User: How can a nanobody cover a greasy patch while also satisfying the charged side chains around it? That is the problem at this site on a DUF4334 domain-containing protein from the Colletotrichum destructivum species complex.

Target sequence: MPKTLEQQFAELTKAGRIEEAAVIAVFDQLKAIPPEFMLGKWDGFPIDTSHTATEQPFKWAGKDFRSLDDVDPVREIKYRGLLTAGMIYDDFPRIDSFRFVDENTVLGAMEDKNVENNRPVWFYMRRM

Starting nanobody: EVQLVESGGGLVQAGGSLRLSCVASGITIEDNFMAWYRQPPGNERDWVATIGGSLPLYADSVKGRFTVSRDNAKNTLYLQMNSLEPEDTATYYCWDHDSRIWGQGTLVTVSS

Modelled complex:
Amino acid sequence: MPKTLEQQFAELTKAGRIEEAAVIAVFDQLKAIPPEFMLGKWDGFPIDTSHTATEQPFKWAGKDFRSLDDVDPVREIKYRGLLTAGMIYDDFPRIDSFRFVDENTVLGAMEDKNVENNRPVWFYMRRM
Amino acid sequence: EVQLVESGGGLVQAGGSLRLSCVASGITIEDNFMAWYRQPPGNERDWVATIGGSLPLYADSVKGRFTVSRDNAKNTLYLQMNSLEPEDTATYYCWDHDSRIWGQGTLVTVSS
């Protein structure tokens, strides 16, 4: 039996190395979310695809989106063919793009033009 | 043909209540991100409320006064508006984020 999208996503949350192709295959099937979906508090979890940024001491902190226009504003951003909620970093040349997993979970791609020729860091976030 | 049709607008005095309806046809709105926006006279369209599945989200200006809800059996989105203020005067639009379709709007006028 082929795995469901839910089962495929669950595989991405397991500890250890994850093939980037598997993350992309899930991400590309997920639907868009409106920016306001991101309002509230979230924990973030990196997915280990052997990205340089996840191999360095890098603190993954939660994010509190109190408004769409505050620190690190949230807008609709077109990424991989889909217009979805994204976050623009105030302090870094970075953009996150988020897609819908469930009401409490998003899968994200963080792009930084100065890191690995803009190869994304993959992560998911869970609503607190 | 896909349509969203709003109703329930009208003239109401400050402090009053109205319930808006948005009936969808040609699509099923279950589990879609659906939203209400409003356009005050002479102004841009402002976000009011969104519901995705069972999760409601509200603009700060309406929190505690407005409630968005959905009846999947009737394929209908609702906006219950309580404690209305003159600043709530606007044309209210239903929006289906998943299909990118607007309704035609329903006018709400709140008199002081």

Model: The complexes are computer models, so every structure and binding outcome is a prediction, not a measurement. Numbering is sequential along each chain and follows no antibody scheme.

The binder's Phe33 rests against the target's Lys31, Ile33, Pro34, Phe37 and Phe100. Around it, binder Trp47 and Thr50 hydrogen-bond to target Glu36, while binder Asp98 and Arg100 form salt bridges with target Lys31 and Glu76, respectively. Each step alters the incumbent, the best binder so far, and is compared with it.

User: What comes of leucine 57 to proline in CDR2, with aspartate 98 to serine in CDR3?

Model: The modelled interaction gets much weaker. Binder Leu57 lies against target Glu36 and binder Asp98 pairs with target Lys31, whereas the variant has no reliable placement. Proline restricts the backbone and serine removes a charge, so either could be responsible.

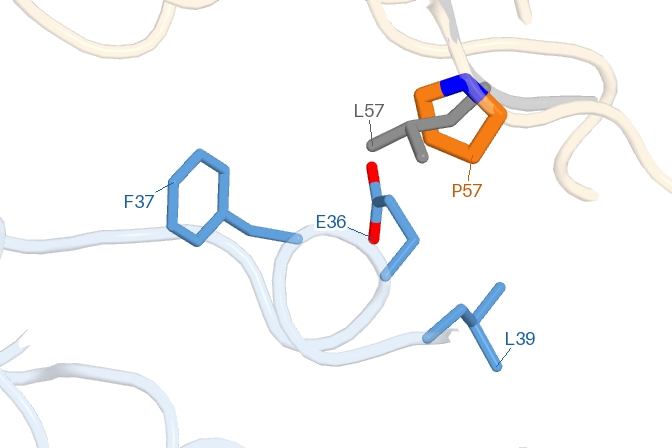
Leucine 57 to proline, overlaid on the incumbent's pose near target Glu36, Phe37 and Leu39, with the old side chain gray, the new orange and target residues blue. Throughout, dashed lines are the polar contacts of just the one model drawn; a bond that most other predictions lack is treated as absent in the text.

User: And leucine 57 to methionine alone?

Model: It is predicted to be strongly deleterious. Methionine is also hydrophobic, yet the model finds no convincing complex. Leucine's branched shape may matter for the fit against target Glu36.

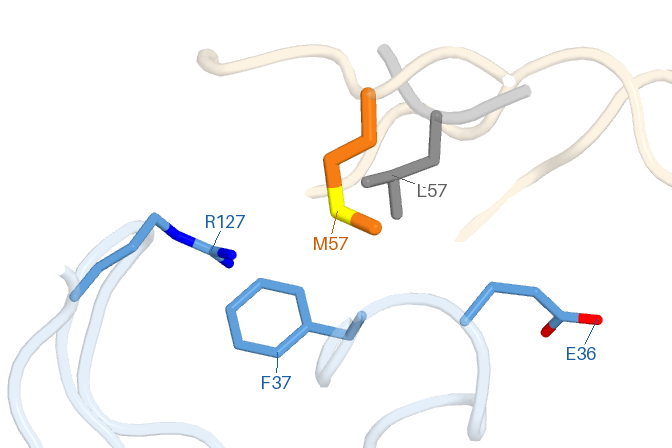
Leucine 57 to methionine, beside target Glu36, Phe37 and Arg127.

User: What about serine 54 to valine with leucine 57 to glycine, both in CDR2?

Model: That pair is computed to be highly unfavorable. Binder Ser54 hydrogen-bonds to target Glu103 through both backbone and side chain. Valine lacks the hydroxyl, and glycine has no side chain to offer target Glu36. Either loss might explain why the variant's position is uncertain.

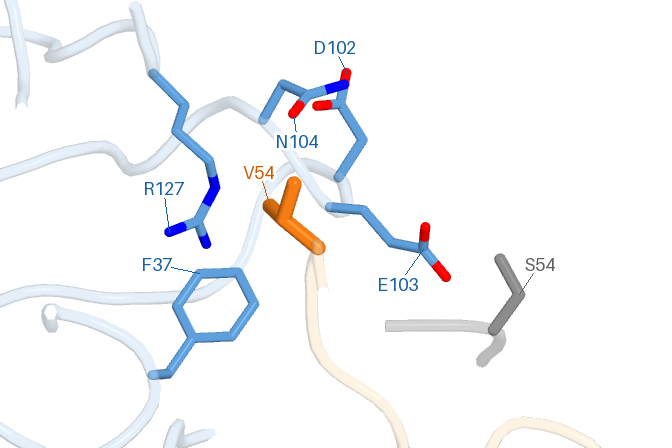
Serine 54 to valine, overlaid on the incumbent's pose near target Asp102, Glu103 and Asn104.

User: Staying in CDR2, how do leucine 55 to phenylalanine and leucine 57 to threonine fare?

Model: They are predicted to be very harmful. The leucines touch target Phe37 and Glu36, respectively, and no dependable arrangement emerges with their replacements. A bulkier ring or a shorter, polar side chain could each spoil the fit.

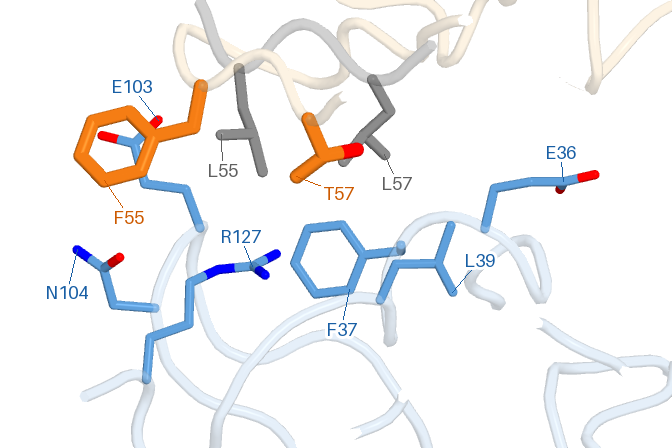
Leucine 55 to phenylalanine and leucine 57 to threonine, near target Glu36, Phe37 and Glu103.

User: In CDR3, what about histidine 97 to phenylalanine with aspartate 98 to glutamate?

Model: This step is predicted to be beneficial, and both replacements enter the incumbent. Binder His97 touches target Pro34 and hydrogen-bonds to target Glu76; phenylalanine gives up that bond but spreads across target Ala32, Ile33 and Pro34. Meanwhile, target Lys31 loses its salt bridge, only grazes binder Glu98, and parts from binder Phe33. Broader nonpolar contact plausibly outweighs these losses, though neither replacement is tested alone.

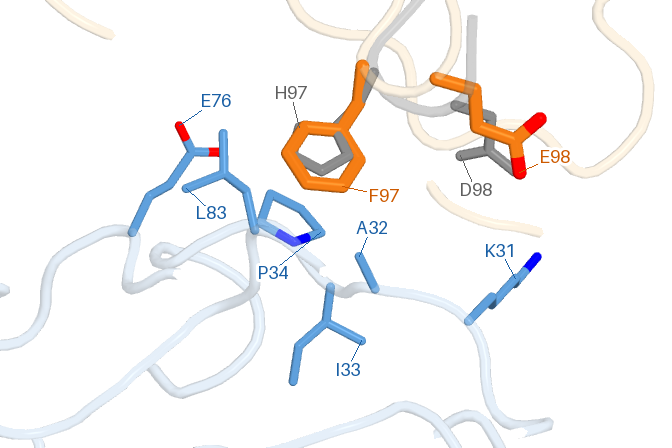
Histidine 97 to phenylalanine and aspartate 98 to glutamate, with target Lys31, Ala32, Ile33, Pro34 and Glu76.

User: What does leucine 55 to valine do?

Model: It makes the modelled interaction far weaker. Binder Leu55 now reaches target Phe37 and Glu103, while the valine variant cannot be placed with confidence. The shorter side chain may fit poorly here despite being nonpolar.

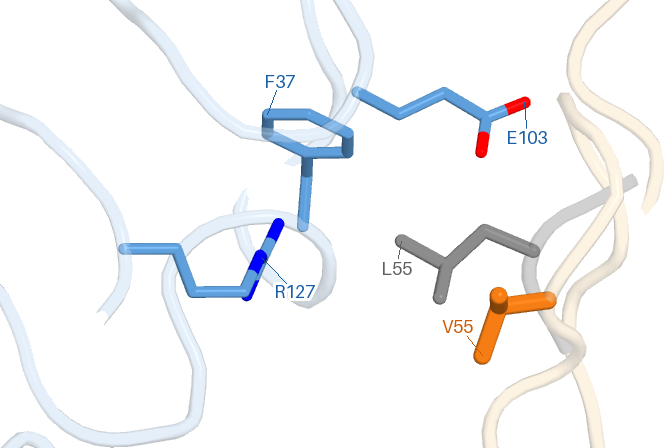
Leucine 55 to valine, near target Phe37, Glu103 and Arg127.

User: How about leucine 55 to tyrosine with phenylalanine 97 to lysine?

Model: Together they are computed to be strongly unfavorable, with no trustworthy complex. Tyrosine adds bulk beside target Phe37, and lysine puts a charge where a ring covers target Ala32, Ile33 and Pro34. Both are plausible causes.

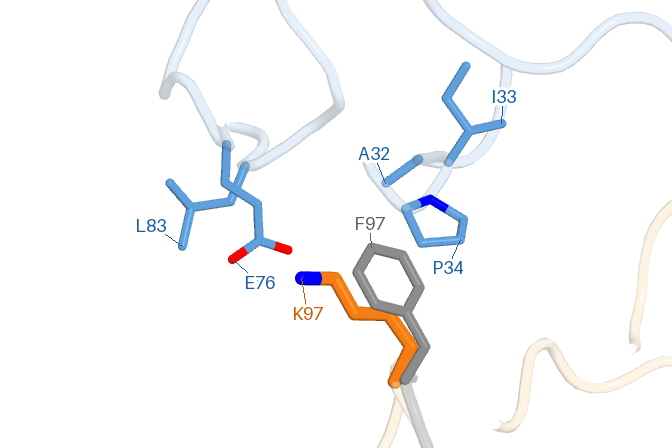
Phenylalanine 97 to lysine, overlaid on the incumbent's pose near target Ala32, Ile33 and Pro34.

User: In CDR1, what follows from phenylalanine 33 to tyrosine?

Model: The replacement is predicted to be severely deleterious. Binder Phe33 nestles among target Ile33, Pro34, Phe37 and Phe100, where an added hydroxyl may lack room or a hydrogen-bond partner. The variant's geometry is too uncertain to confirm that.

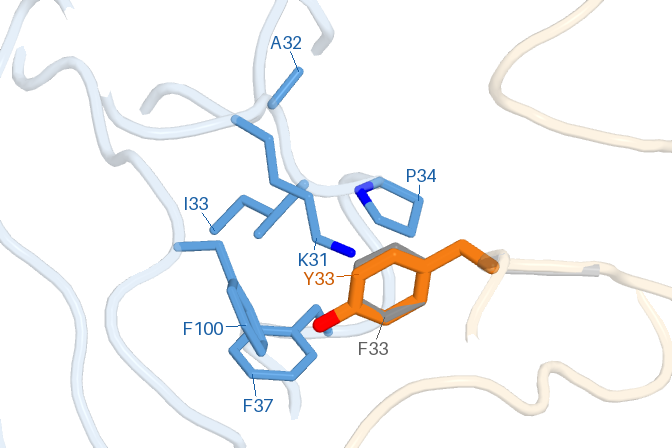
Phenylalanine 33 to tyrosine, overlaid on the incumbent's pose among target Ile33, Pro34, Phe37 and Phe100.

User: And phenylalanine 33 to leucine?

Model: The modelled interaction again gets much weaker, and no clear binding mode remains. Leucine is nonpolar, but probably cannot fill the space that the flat ring occupies beside target Phe37 and Phe100.

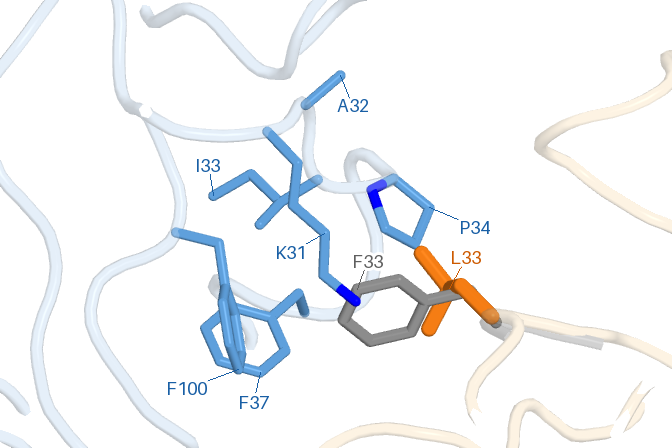
Phenylalanine 33 to leucine, superimposed on the incumbent's pose beside target Pro34, Phe37 and Phe100.

User: What about its CDR1 neighbor, methionine 34 to leucine?

Model: That is predicted to be helpful, so Leu34 joins the incumbent. Neither side chain makes a lasting contact with the target, so contacts do not explain the gain. An effect on the loop's internal support is one possibility.

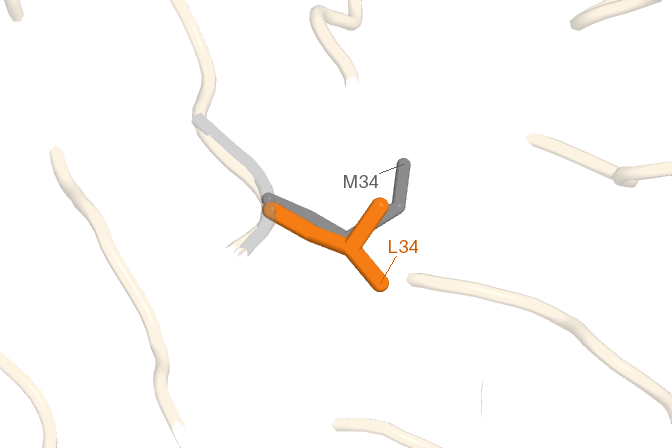
Methionine 34 to leucine, with no target residue close enough to draw.

User: What happens with aspartate 31 to phenylalanine in CDR1, plus leucine 55 to proline?

Model: The combination is computed to be very unfavorable. Binder Asp31 only brushes target Lys31, while binder Leu55 leans on target Phe37; the variant has no credible placement. Proline could distort CDR2, but the new ring may also contribute.

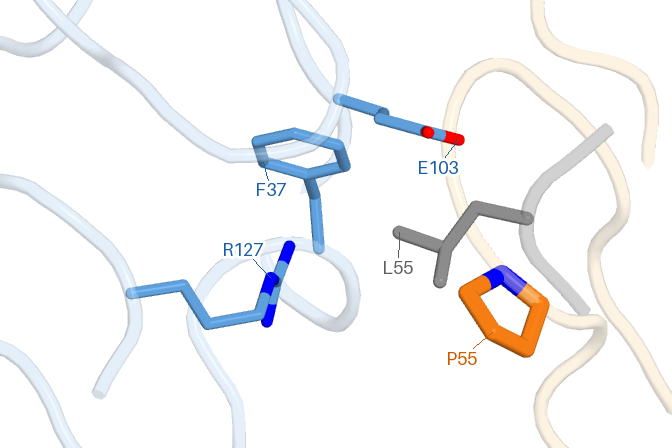
Leucine 55 to proline, near target Phe37, Glu103 and Arg127.

User: How does phenylalanine 33 to methionine fare?

Model: It is predicted to be highly harmful, leaving the binding mode unresolved. Taken with tyrosine and leucine, this suggests that the target's Ile33, Pro34, Phe37 and Phe100 select for an unsubstituted aromatic ring.

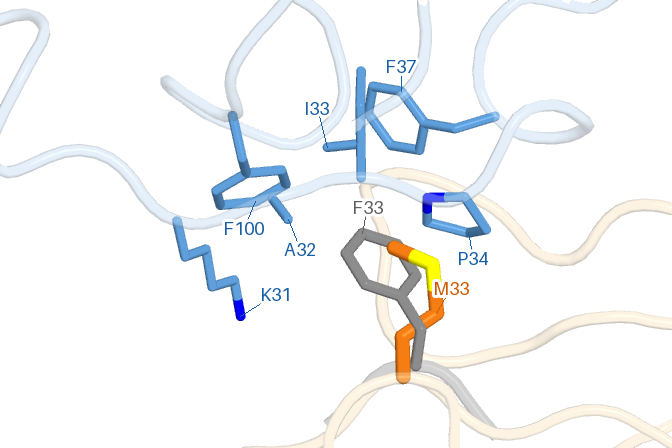
Phenylalanine 33 to methionine, overlaid on the incumbent's pose among target Ile33, Pro34, Phe37 and Phe100.

User: What about glutamate 30 to lysine in CDR1, with glutamate 98 to aspartate?

Model: The modelled interaction gets stronger, and the incumbent takes both replacements. Binder Glu98 has no persistent target contact by now, whereas the restored Asp98 regains the salt bridge to target Lys31. The shorter side chain seems to position its charge better. Binder position 30 makes no steady contact either way, but its charge reversal could share the credit.

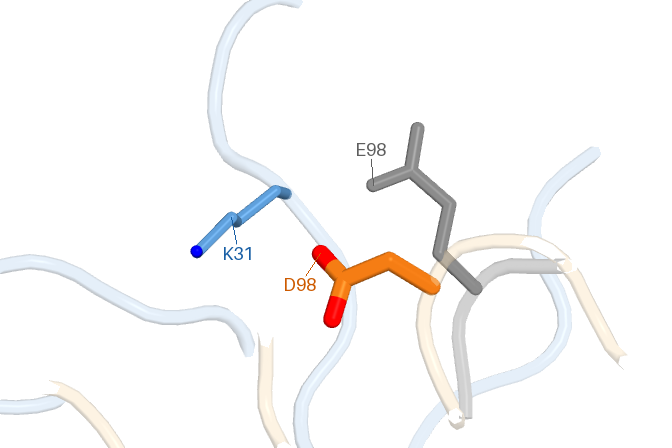
Glutamate 98 to aspartate, beside target Lys31.

User: And phenylalanine 33 to glutamine with leucine 57 to glutamate?

Model: This step is predicted to be strongly deleterious, and the model cannot settle on a complex. Glutamine brings a polar amide to the target's hydrophobic cluster, while glutamate brings a negative charge toward target Glu36. Either mismatch could account for it.

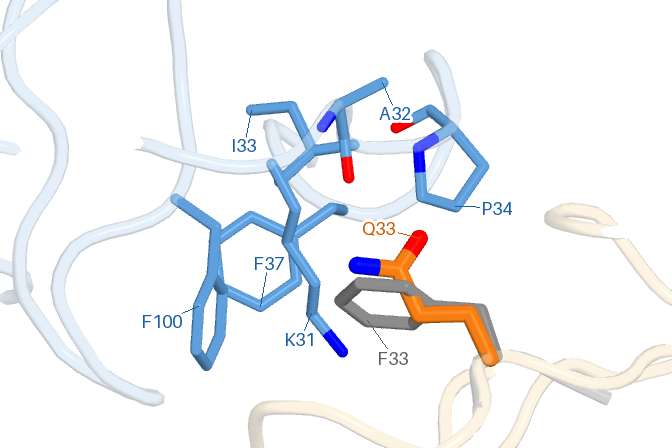
Phenylalanine 33 to glutamine, superimposed on the incumbent's pose near target Ile33, Phe37 and Phe100.

User: What does leucine 57 to asparagine do?

Model: It is computed to be highly unfavorable. Where leucine lies against target Glu36, asparagine hydrogen-bonds to that residue's backbone and touches target Leu39. Binder Leu55 also gains contact with target Arg127. However, binder Trp47 and Thr50 both lose their hydrogen bonds to target Glu36, and Thr50 no longer rests against it. The new contacts apparently cannot repay those losses.

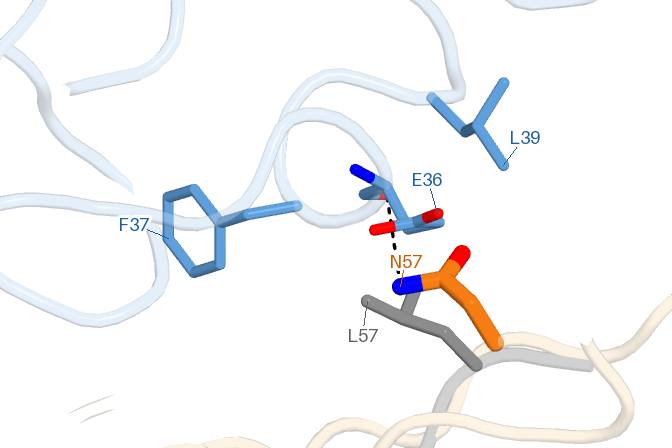
Leucine 57 to asparagine, with target Glu36, Phe37 and Leu39.

User: How about threonine 28 to aspartate in CDR1, with glycine 52 to isoleucine in CDR2?

Model: The modelled interaction gets weaker. Binder position 28 has no steady target contact before or after. Binder Gly52 skims target Glu103, whereas isoleucine meets target Phe37. At the same time, binder Phe33, Leu55 and Leu57 lose touch with target Phe37, Glu103 and Glu36, respectively, suggesting that the added bulk displaces its neighbors.

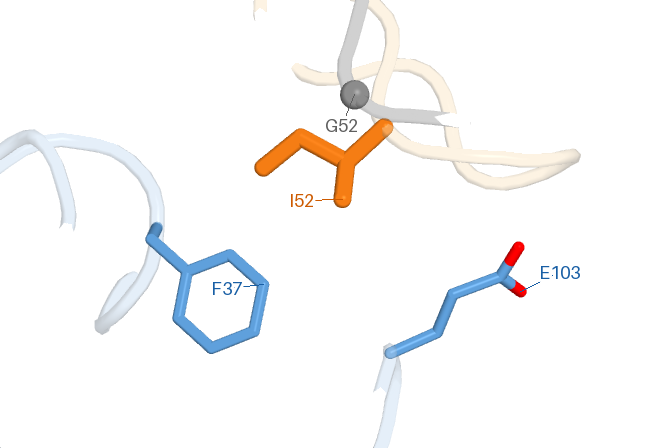
Glycine 52 to isoleucine, near target Phe37 and Glu103.

User: And threonine 28 to aspartate by itself?

Model: It is predicted to be neutral, and the incumbent keeps Thr28. Neither residue consistently engages the target. This points to binder Ile52 as the likely cause of the previous loss.

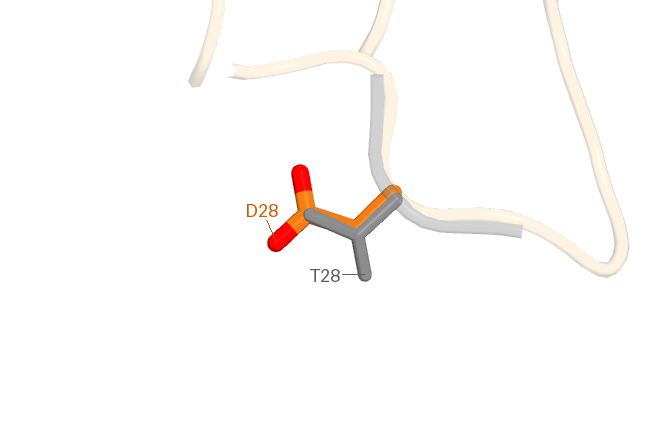
Threonine 28 to aspartate, with no target residue near enough to show.

User: Which design comes out best overall?

Model: The incumbent carrying glutamate 30 to lysine, methionine 34 to leucine and histidine 97 to phenylalanine, with Asp98 restored. Its modelled interaction is much stronger than the starting design's, although confidence in the predicted interface is moderate.

Final nanobody: EVQLVESGGGLVQAGGSLRLSCVASGITIKDNFLAWYRQPPGNERDWVATIGGSLPLYADSVKGRFTVSRDNAKNTLYLQMNSLEPEDTATYYCWDFDSRIWGQGTLVTVSS

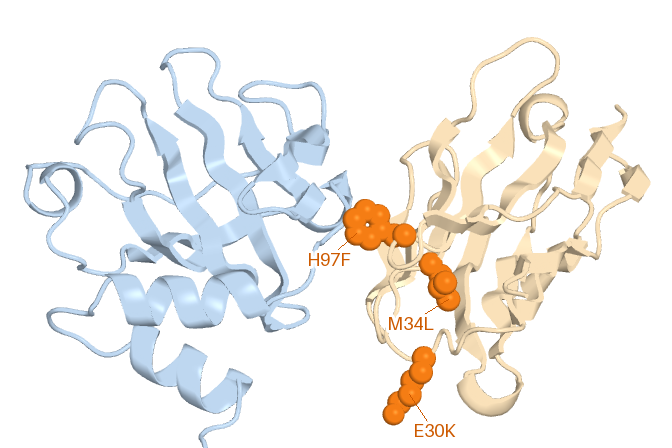
The whole final complex, with the target pale blue, the binder pale orange and side chains that differ from the start as orange spheres.

User: What does this target want from a binder?

Model: The predictions favor a closely fitted nonpolar center: binder Phe33 among target Ile33, Pro34, Phe37 and Phe100, binder Phe97 across target Ala32 through Pro34, and binder Leu55 and Leu57 against target Phe37 and Glu36. They also favor binder Leu34, away from the contact surface.

Around that center, the favored design gives the target's charges polar partners. Binder Trp47 and Thr50 hydrogen-bond to target Glu36, binder Ser54 to target Glu103, and binder Asp31, through backbone, to target Lys31. Binder Asp98 and Arg100 pair with target Lys31 and Glu76. None of these polar partners is tested alone.

The predictions argue against adding a hydroxyl or losing the ring at binder position 33, swapping either CDR2 leucine even for another hydrophobic residue, adding bulk at binder Gly52, or gaining contacts at the expense of the hydrogen bonds to target Glu36.